Designing an antibody Fv against a clostridial acyl carrier protein

The surface this antibody covers on acyl carrier protein from Clostridia is mostly helical, with adjoining loops, and mixes acidic side chains with hydrophobic ones. All structures here are modelled, and every verdict on binding is a prediction drawn from them, not a measurement.

Target sequence: MTIDKIKEVLADHLDMDTAGITSETTFDDLGIDSLETVEIMMELEDEFGIEISVADVGKTVGSLVEYIDSKKE

Starting Fv: VH: QVQLVQSGAEVKKPGASVKVSCKASGYTFTDSFINWMRQAPGQGLEWMGWISAKRGYPKYADKFQGRVTFTLDTSISTAYMELSRLRSDDTAVYYCAREKRGSGVFDYWGQGTLVTVSS VL: DVVMTQSPLSLPVTLGQPASISCRSSQSLDDIDGATYLHWYLQKPGQSPQLLIYKVSNRASGVPDRFSGSGSGTDFTLKISRVEAEDVGVYYCMQVLDGLATFGQGTKLEIK

Predicted structure:
């Protein structure tokens, strides 16, 4: 349930309701900046026990889910 | 009203460490990142990294990885930068700057702290 | 690593004349969140850097409208429509991409 963990981290970081977040949601839609993005990725690394190359993540929540799922194998 | 006040000038010998403080006021400290920069005499600005005042996560520029440590004391709205194993080419003015979360910009800078490394 | 290249590095200007500073990045500054974090700072003699322009083209509070920024991708420009004596100092572009920041080398603006 990769997307559920991502939503949990986003809610905690942004103090926001994540019910409207879908795989099509962009990081621009979330209103986070570059440093916040890296901070969130570092937390996701800890949650999933992986390394995340921010440059290789696409611009949507869905692309982040795919990236993380590819690293969990 | 936003203000970043840094600790005073330091003189160090090669091999020592230095710890520079940056006290923030006029805003919610935890609603920011603190970035650290330095400027050697007659040279340009160089970014060293940041620390999240909200989460305590540090990010270091590759050049400084392994020699620099960023820490916080949120109870006094203060960030610290410690640089170890000092060399003469670490002589510089060290700056802190705020990035307010969501803004994407380093908008307020401290006054700078001169660190001189000489034998 | 993103490399930021400023030109010129030294810029003597006659009072009242325009000035233009170029900043080029080694790669596109289109960040994951869709924003372009390219900023301009002025460091006046003996002072800390101060923000002039943020996110390519936005003037910081209190910055006169004779300063303007433009550009996209890898190529960015700061313009001063009419240089005044108070504009003397070193101008830096700075980028943020993937949470990492880099400054240009600086452009020293002087009145000739």
């Amino acid at each position: 349930m990769t997307i559920d963990k991502i939503k949990e981290v986003l809610a905690d970081h942004l103090d926001m309701d994540t019910a409207g977040i879908t795989s099509e949601t962009t990081f621009d839609d979330l209103g986070i900046d570059s440093l916040e993005t890296v901070e969130i990725m570092m937390e996701l690394e800890d949650e999933f026990g992986i390394e995340i190359s921010v440059a290789d993540v696409g611009k949507t929540v869905g692309s982040l889910v795919e990236y993380i799922d590819s690293k969990k194998e | 009203q936003v203000q970043l006040v840094q600790s005073g000038a330091e003189v160090k010998k090669p091999g020592a460490s230095v710890k520079v403080s940056c006290k923030a006021s006029g805003y919610t400290f935890t609603d920011s990142f603190i970035n650290w920069m330095r400027q050697a005499p007659g040279q340009g600005l160089e970014w060293m990294g940041w620390i999240s005042a909200k989460r305590g996560y540090p990010k270091y520029a590759d050049k400084f990885q392994g020699r620099v440590t960023f820490t916080l004391d949120t109870s006094i709205s203060t960030a610290y930068m410690e640089l170890s194993r000092l060399r003469s080419d670490d002589t510089a003015v060290y700056y802190c700057a705020r990035e307010k979360r969501g803004s994407g910009v380093f908008d307020y800078w401290g006054q700078g702290t001169l660190v001189t490394v000489s034998s | 690593d993103v490399v930021m290249t400023q030109s010129p590095l030294s810029l003597p200007v006659t009072l009242g004349q325009p000035a233009s500073i170029s900043c080029r990045s080694s790669q596109s500054l289109d960040d994951i969140d869709g924003a372009t974090y390219l900023h301009w700072y002025l460091q006046k003699p003996g002072q800390s850097p101060q923000l002039l322009i943020y996110k390519v083209s936005n003037r910081a509070s209190g910055v006169p409208d004779r300063f303007s920024g433009s550009g996209s991708g890898t190529d960015f420009t700061l313009k001063i429509s009419r240089v005044e004596a108070e504009d003397v100092g070193v101008y830096y572009c700075m980028q943020v991409l993937d949470g990492l920041a880099t400054f240009g080398q600086g452009t020293k603006l002087e009145i000739k």

HC and LC mark the binder's heavy and light chains, each numbered sequentially. Every variant is built on and compared with the working design, the best so far.

1. Q: How does HC R101→N + LC Y37→T fare against the starting design? A: It is predicted to fare far worse. HC R101, in CDR-H3, forms salt bridges with target E36 and E39, while LC Y37, in CDR-L1, rests against target D33 and S34. The variant cannot be placed reliably on the target. Losing the charge, the ring or both may be responsible.

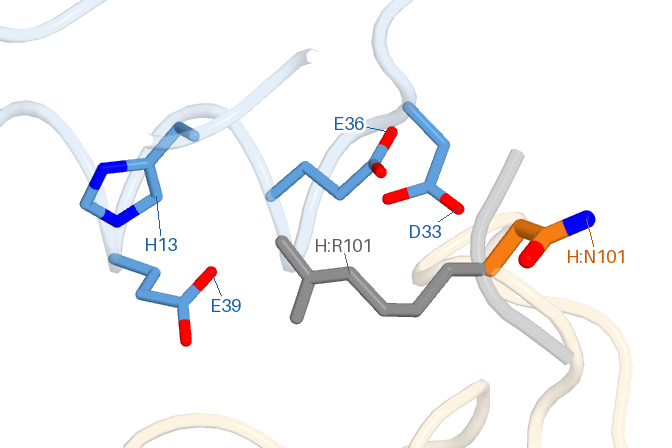
HC R101→N near target E36 and E39, with the old side chain gray, the new one orange and target residues blue. Each close-up shows one of several predicted models, with close polar atoms joined by dashes; the text counts only contacts that most of the models share.

2. Q: What does LC V96→T do to affinity? A: It sharply reduces predicted affinity. This CDR-L3 valine only grazes target S34 and L35, yet with threonine no dependable complex emerges. The two side chains are similar in size, so the likely difficulty is a hydroxyl replacing a methyl near the target's leucine.

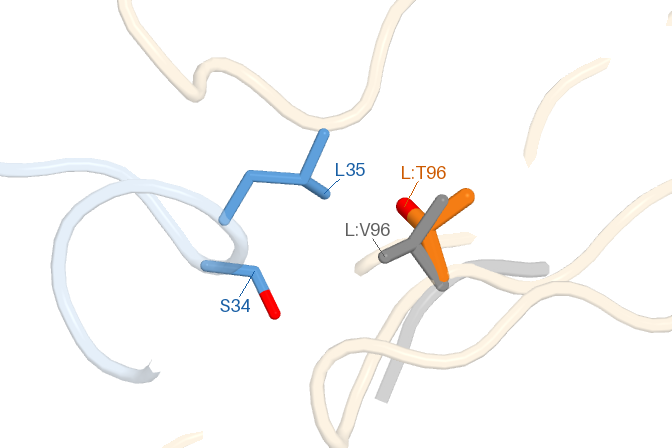
LC V96→T beside target S34 and L35.

3. Q: How does HC K54→T change binding? A: It boosts predicted binding and gives a new working design. In CDR-H2, the lysine pairs with target D15 and hydrogen-bonds to the backbone of target H13, whereas threonine merely brushes target E39. Elsewhere, hydrogen bonds appear from HC Y57 to target D46 and from the HC G104 backbone to target D33. The shorter side chain may let the loops settle more favorably.

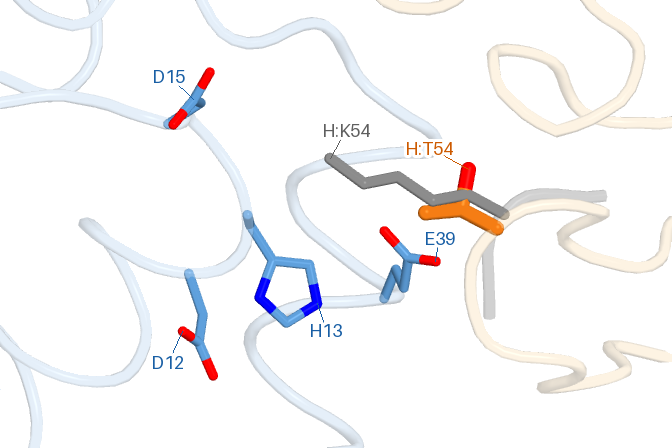
HC K54→T with target H13, D15 and E39.

4. Q: Does HC Y57→R + HC K100→P help or impair binding? A: It severely impairs modelled binding. HC Y57, in CDR-H2, lies against target M42 and E43 and bonds to D46, while HC K100, in CDR-H3, hardly reaches target D33. The variant's placement is uncertain. Arginine may fit poorly where the ring sits, or proline may distort its loop.

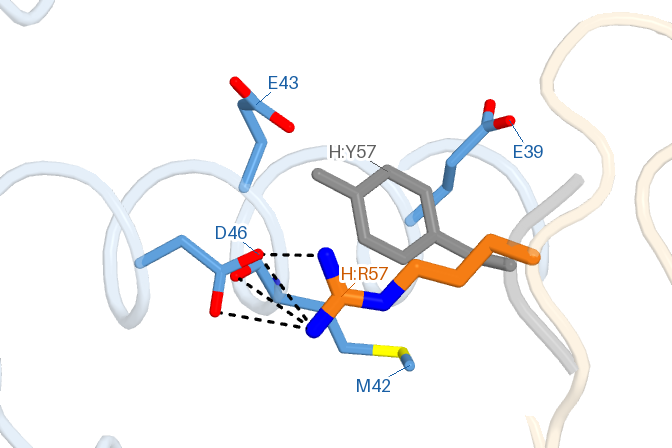
HC Y57→R with target M42, E43 and D46.

5. Q: How does HC R101→F + LC I32→L compare with the working design? A: It is computed to fare far worse, with no trustworthy arrangement on the target. Phenylalanine cannot reproduce the arginine's salt bridges to target E36 and E39. Leucine changes the branching of a CDR-L1 side chain that nestles against target F27, T37, V57 and G58. The lost charge is the larger chemical change, but the effects are not separated.

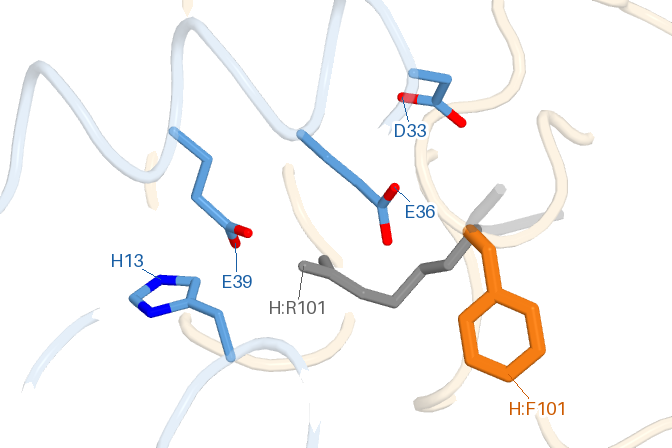
HC R101→F near target E36 and E39.

6. Q: What happens to affinity with HC P58→T + LC D33→N? A: Predicted affinity rises, and both replacements are carried forward. HC position 58, in CDR-H2, only skims target M42 before and after. In CDR-L1, the aspartate's glancing contacts give way to an asparagine that rests on target D33 and hydrogen-bonds to target T37 and the target I32 backbone. HC W50 also gains contact with target M42, and the HC G102 backbone bonds to target E36. Removing a negative charge beside an acidic loop plausibly helps, though the HC replacement may contribute.

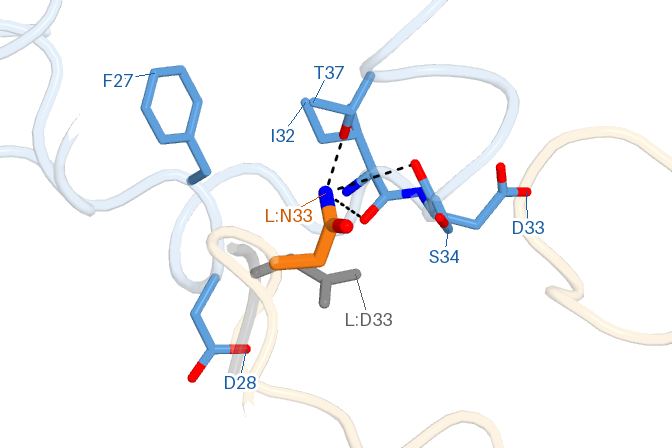
LC D33→N with target I32, D33 and T37.

7. Q: How is binding altered by LC D30→S + LC Y37→H? A: Predicted binding erodes badly. Of these CDR-L1 residues, LC D30 has no persistent contact in the working design, while LC Y37 covers target D33 and S34. That makes the lost tyrosine the likelier cause, although there is no reliable model of the new contacts.

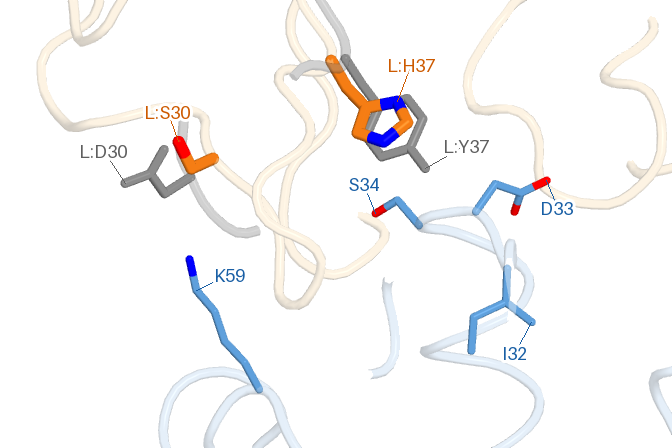
LC D30→S + LC Y37→H with target D33, S34 and K59.

8. Q: Does HC F33→N + LC G34→N impair binding or improve it? A: Computed binding is greatly impaired, and the variant has no convincing placement. HC F33, in CDR-H1, spreads its ring across target L35, E36 and E39, a surface that a small amide probably cannot cover. LC G34, in CDR-L1, scarcely meets target D28, but a side chain there could also disturb the loop.

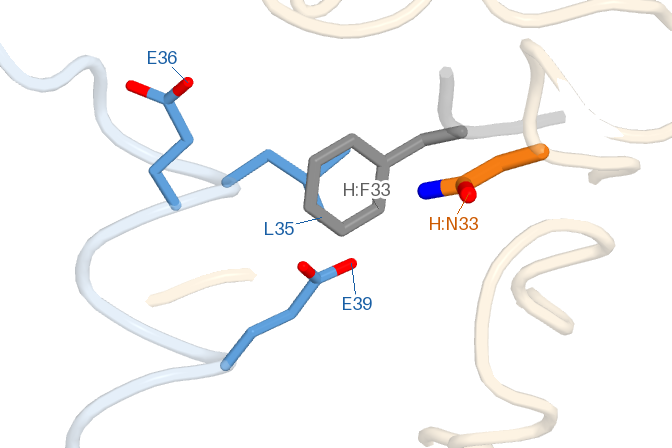
HC F33→N with target L35, E36 and E39.

9. Q: How does HC R55→Y + LC N33→Q fare? A: It fares worse in the prediction. In CDR-H2, tyrosine keeps the arginine's packing against target H13 and E39 and adds a bond to the H13 backbone, but gives up salt bridges to target D12 and E43. Glutamine lies along target I32, D33 and S34 and still bonds to T37, but loses the bond to the I32 backbone. The added contacts apparently do not repay these losses.

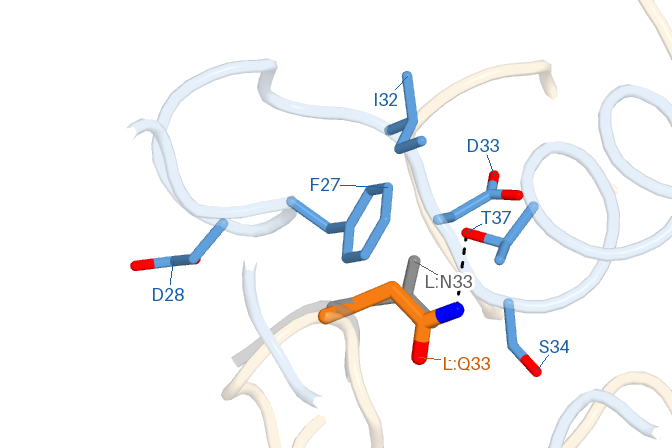
LC N33→Q with target I32, D33, S34 and T37.

10. Q: What does HC S52→I + HC R101→K do to affinity? A: Expected affinity falls steeply, and the new contacts cannot be assigned with confidence. HC S52, in CDR-H2, hydrogen-bonds to target E39, which an isoleucine side chain cannot do. Lysine keeps the positive charge but may bridge target E36 and E39 less well than arginine's broad tip. Either could explain the drop.

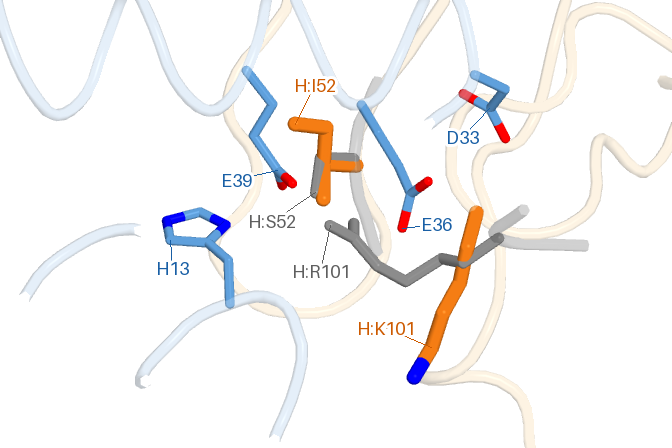
HC S52→I + HC R101→K near target E36 and E39.

11. Q: How does HC Y57→L change binding? A: It erodes predicted binding. Tyrosine contacts target E39 and M42 and hydrogen-bonds to E43 and D46, whereas leucine retains only M42. HC W50 also loses target M42, although HC R55 gains a bond to the target D12 backbone. This single replacement suggests that hydrophobic bulk alone cannot stand in for a ring tipped with a hydroxyl.

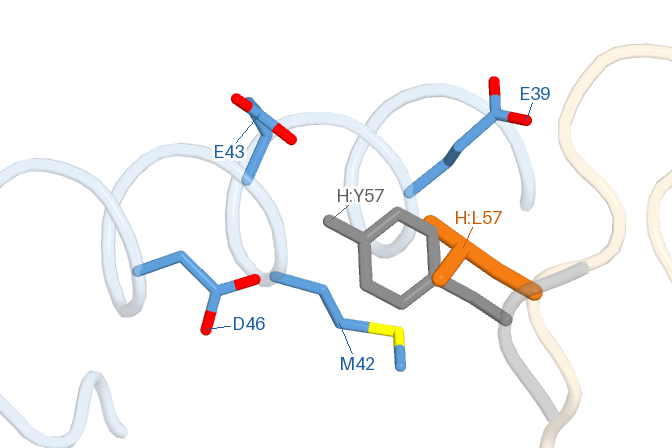
HC Y57→L with target E39, M42, E43 and D46.

12. Q: Is binding improved or impaired by HC S52→Y + LC I32→D? A: It is predicted to be heavily impaired, with no credible bound arrangement. Tyrosine may crowd the spot where serine bonds to target E39. Aspartate brings a charge to where isoleucine meets target F27 and T37, which is probably costly too.

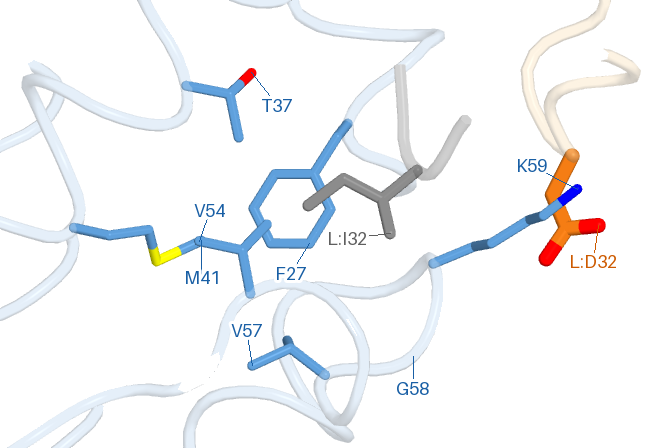
LC I32→D with target F27, T37 and V57.

13. Q: How does HC S52→G + LC N33→D measure up to the working design? A: It is modelled as far worse. Glycine loses the hydrogen bond to target E39, and HC R55 stops packing there too. The restored aspartate leans on target F27, abandoning the asparagine's bonds to target I32 and T37, perhaps repelled by target D33. A new contact between HC K59 and target M42 does not compensate.

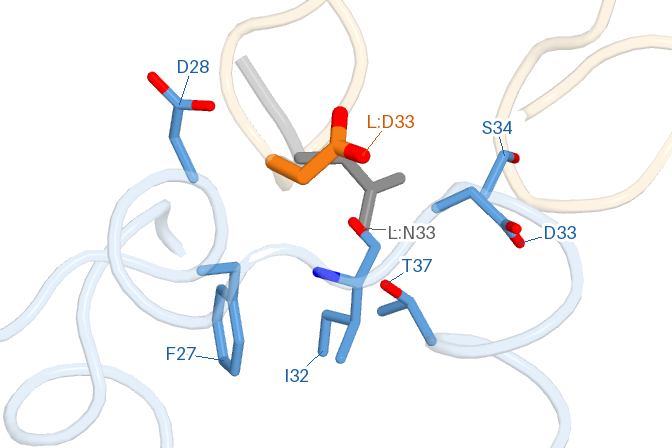
LC N33→D with target F27, I32, D33 and T37.

14. Q: What becomes of affinity with HC S103→N + LC G99→V? A: Computed affinity drops greatly, and the complex is too uncertain to interpret. Both original residues bond through backbone, HC S103 in CDR-H3 to target D33 and LC G99 in CDR-L3 to target S34. Larger side chains may prevent that close approach or reshape the loops.

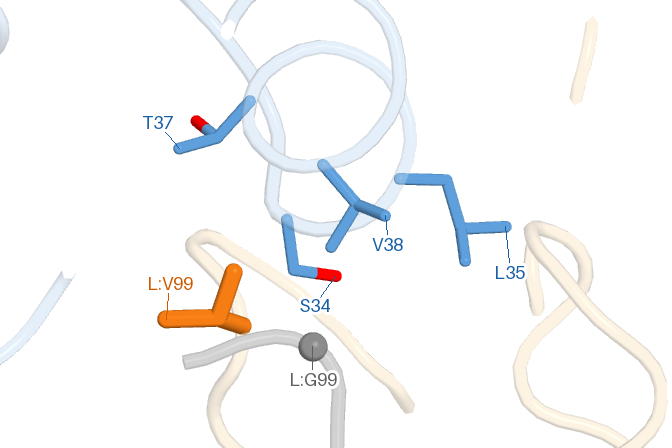
LC G99→V with target S34, L35, T37 and V38.

15. Q: How does HC E99→T + LC V96→I change binding? A: It boosts predicted binding, and both replacements are kept. In CDR-H3, threonine preserves the glutamate's packing against target L35 while removing a negative charge near target D33. Isoleucine turns the valine's marginal contacts into packing against target L35 and a backbone hydrogen bond to target S34. Less repulsion and a snugger fit may both contribute.

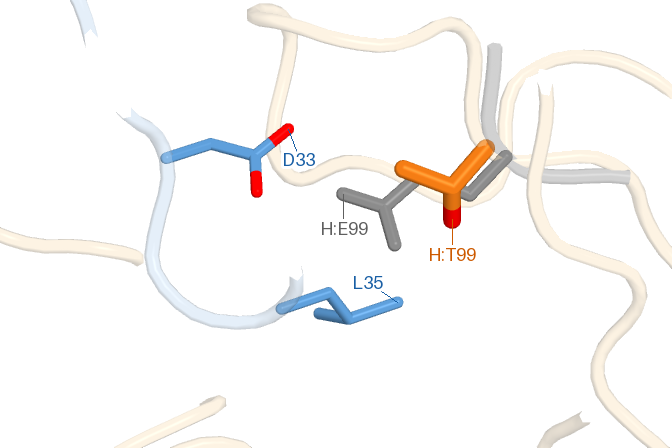
HC E99→T with target D33 and L35.

The best design overall carries HC K54→T + HC P58→T + HC E99→T + LC D33→N + LC V96→I. It is predicted to bind far better than the start, and its interface is modelled with confidence.

Final Fv: VH: QVQLVQSGAEVKKPGASVKVSCKASGYTFTDSFINWMRQAPGQGLEWMGWISATRGYTKYADKFQGRVTFTLDTSISTAYMELSRLRSDDTAVYYCARTKRGSGVFDYWGQGTLVTVSS VL: DVVMTQSPLSLPVTLGQPASISCRSSQSLDDINGATYLHWYLQKPGQSPQLLIYKVSNRASGVPDRFSGSGSGTDFTLKISRVEAEDVGVYYCMQILDGLATFGQGTKLEIK

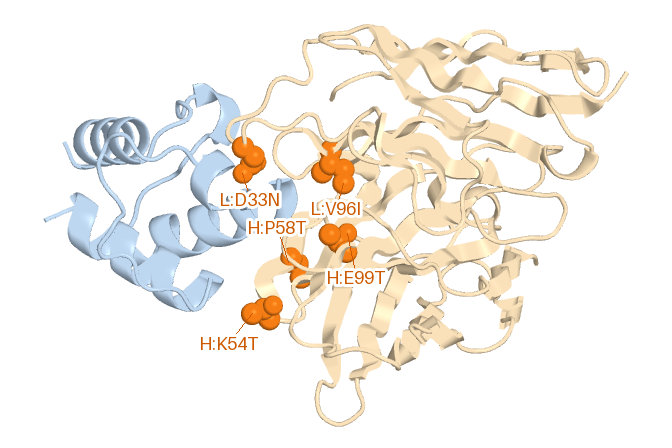
The final complex, with the target pale blue, the binder pale orange and side chains that differ from the start as orange spheres.

What, then, does this target want from a binder? Along its acidic helices, the predictions favor well-placed partners: HC R101 for target E36 and E39, HC R55 for target D12, the small hydroxyl of HC S52 for target E39, and HC Y57 for target M42, E43 and D46. Positive charge is not always preferred, since threonine outranks lysine at HC position 54.

Around target L35, they favor hydrophobic cover from HC F33, HC W50 and LC I96, with LC I32 serving the patch at target F27. Around target D33 and S34, they favor neutral residues, namely LC N33, LC Y37 and HC T99, along with small loop residues that offer backbone hydrogen bonds: HC G102, S103 and G104, and LC G99.

Most replacements come in pairs, so the preferences are clearest at HC positions 54 and 57 and LC position 96, each of which is also varied alone. Within that limit, the predictions argue against acids near target D33, polar side chains at the hydrophobic contacts, the loss of interface rings or arginines, and added bulk where small residues lie close to the target.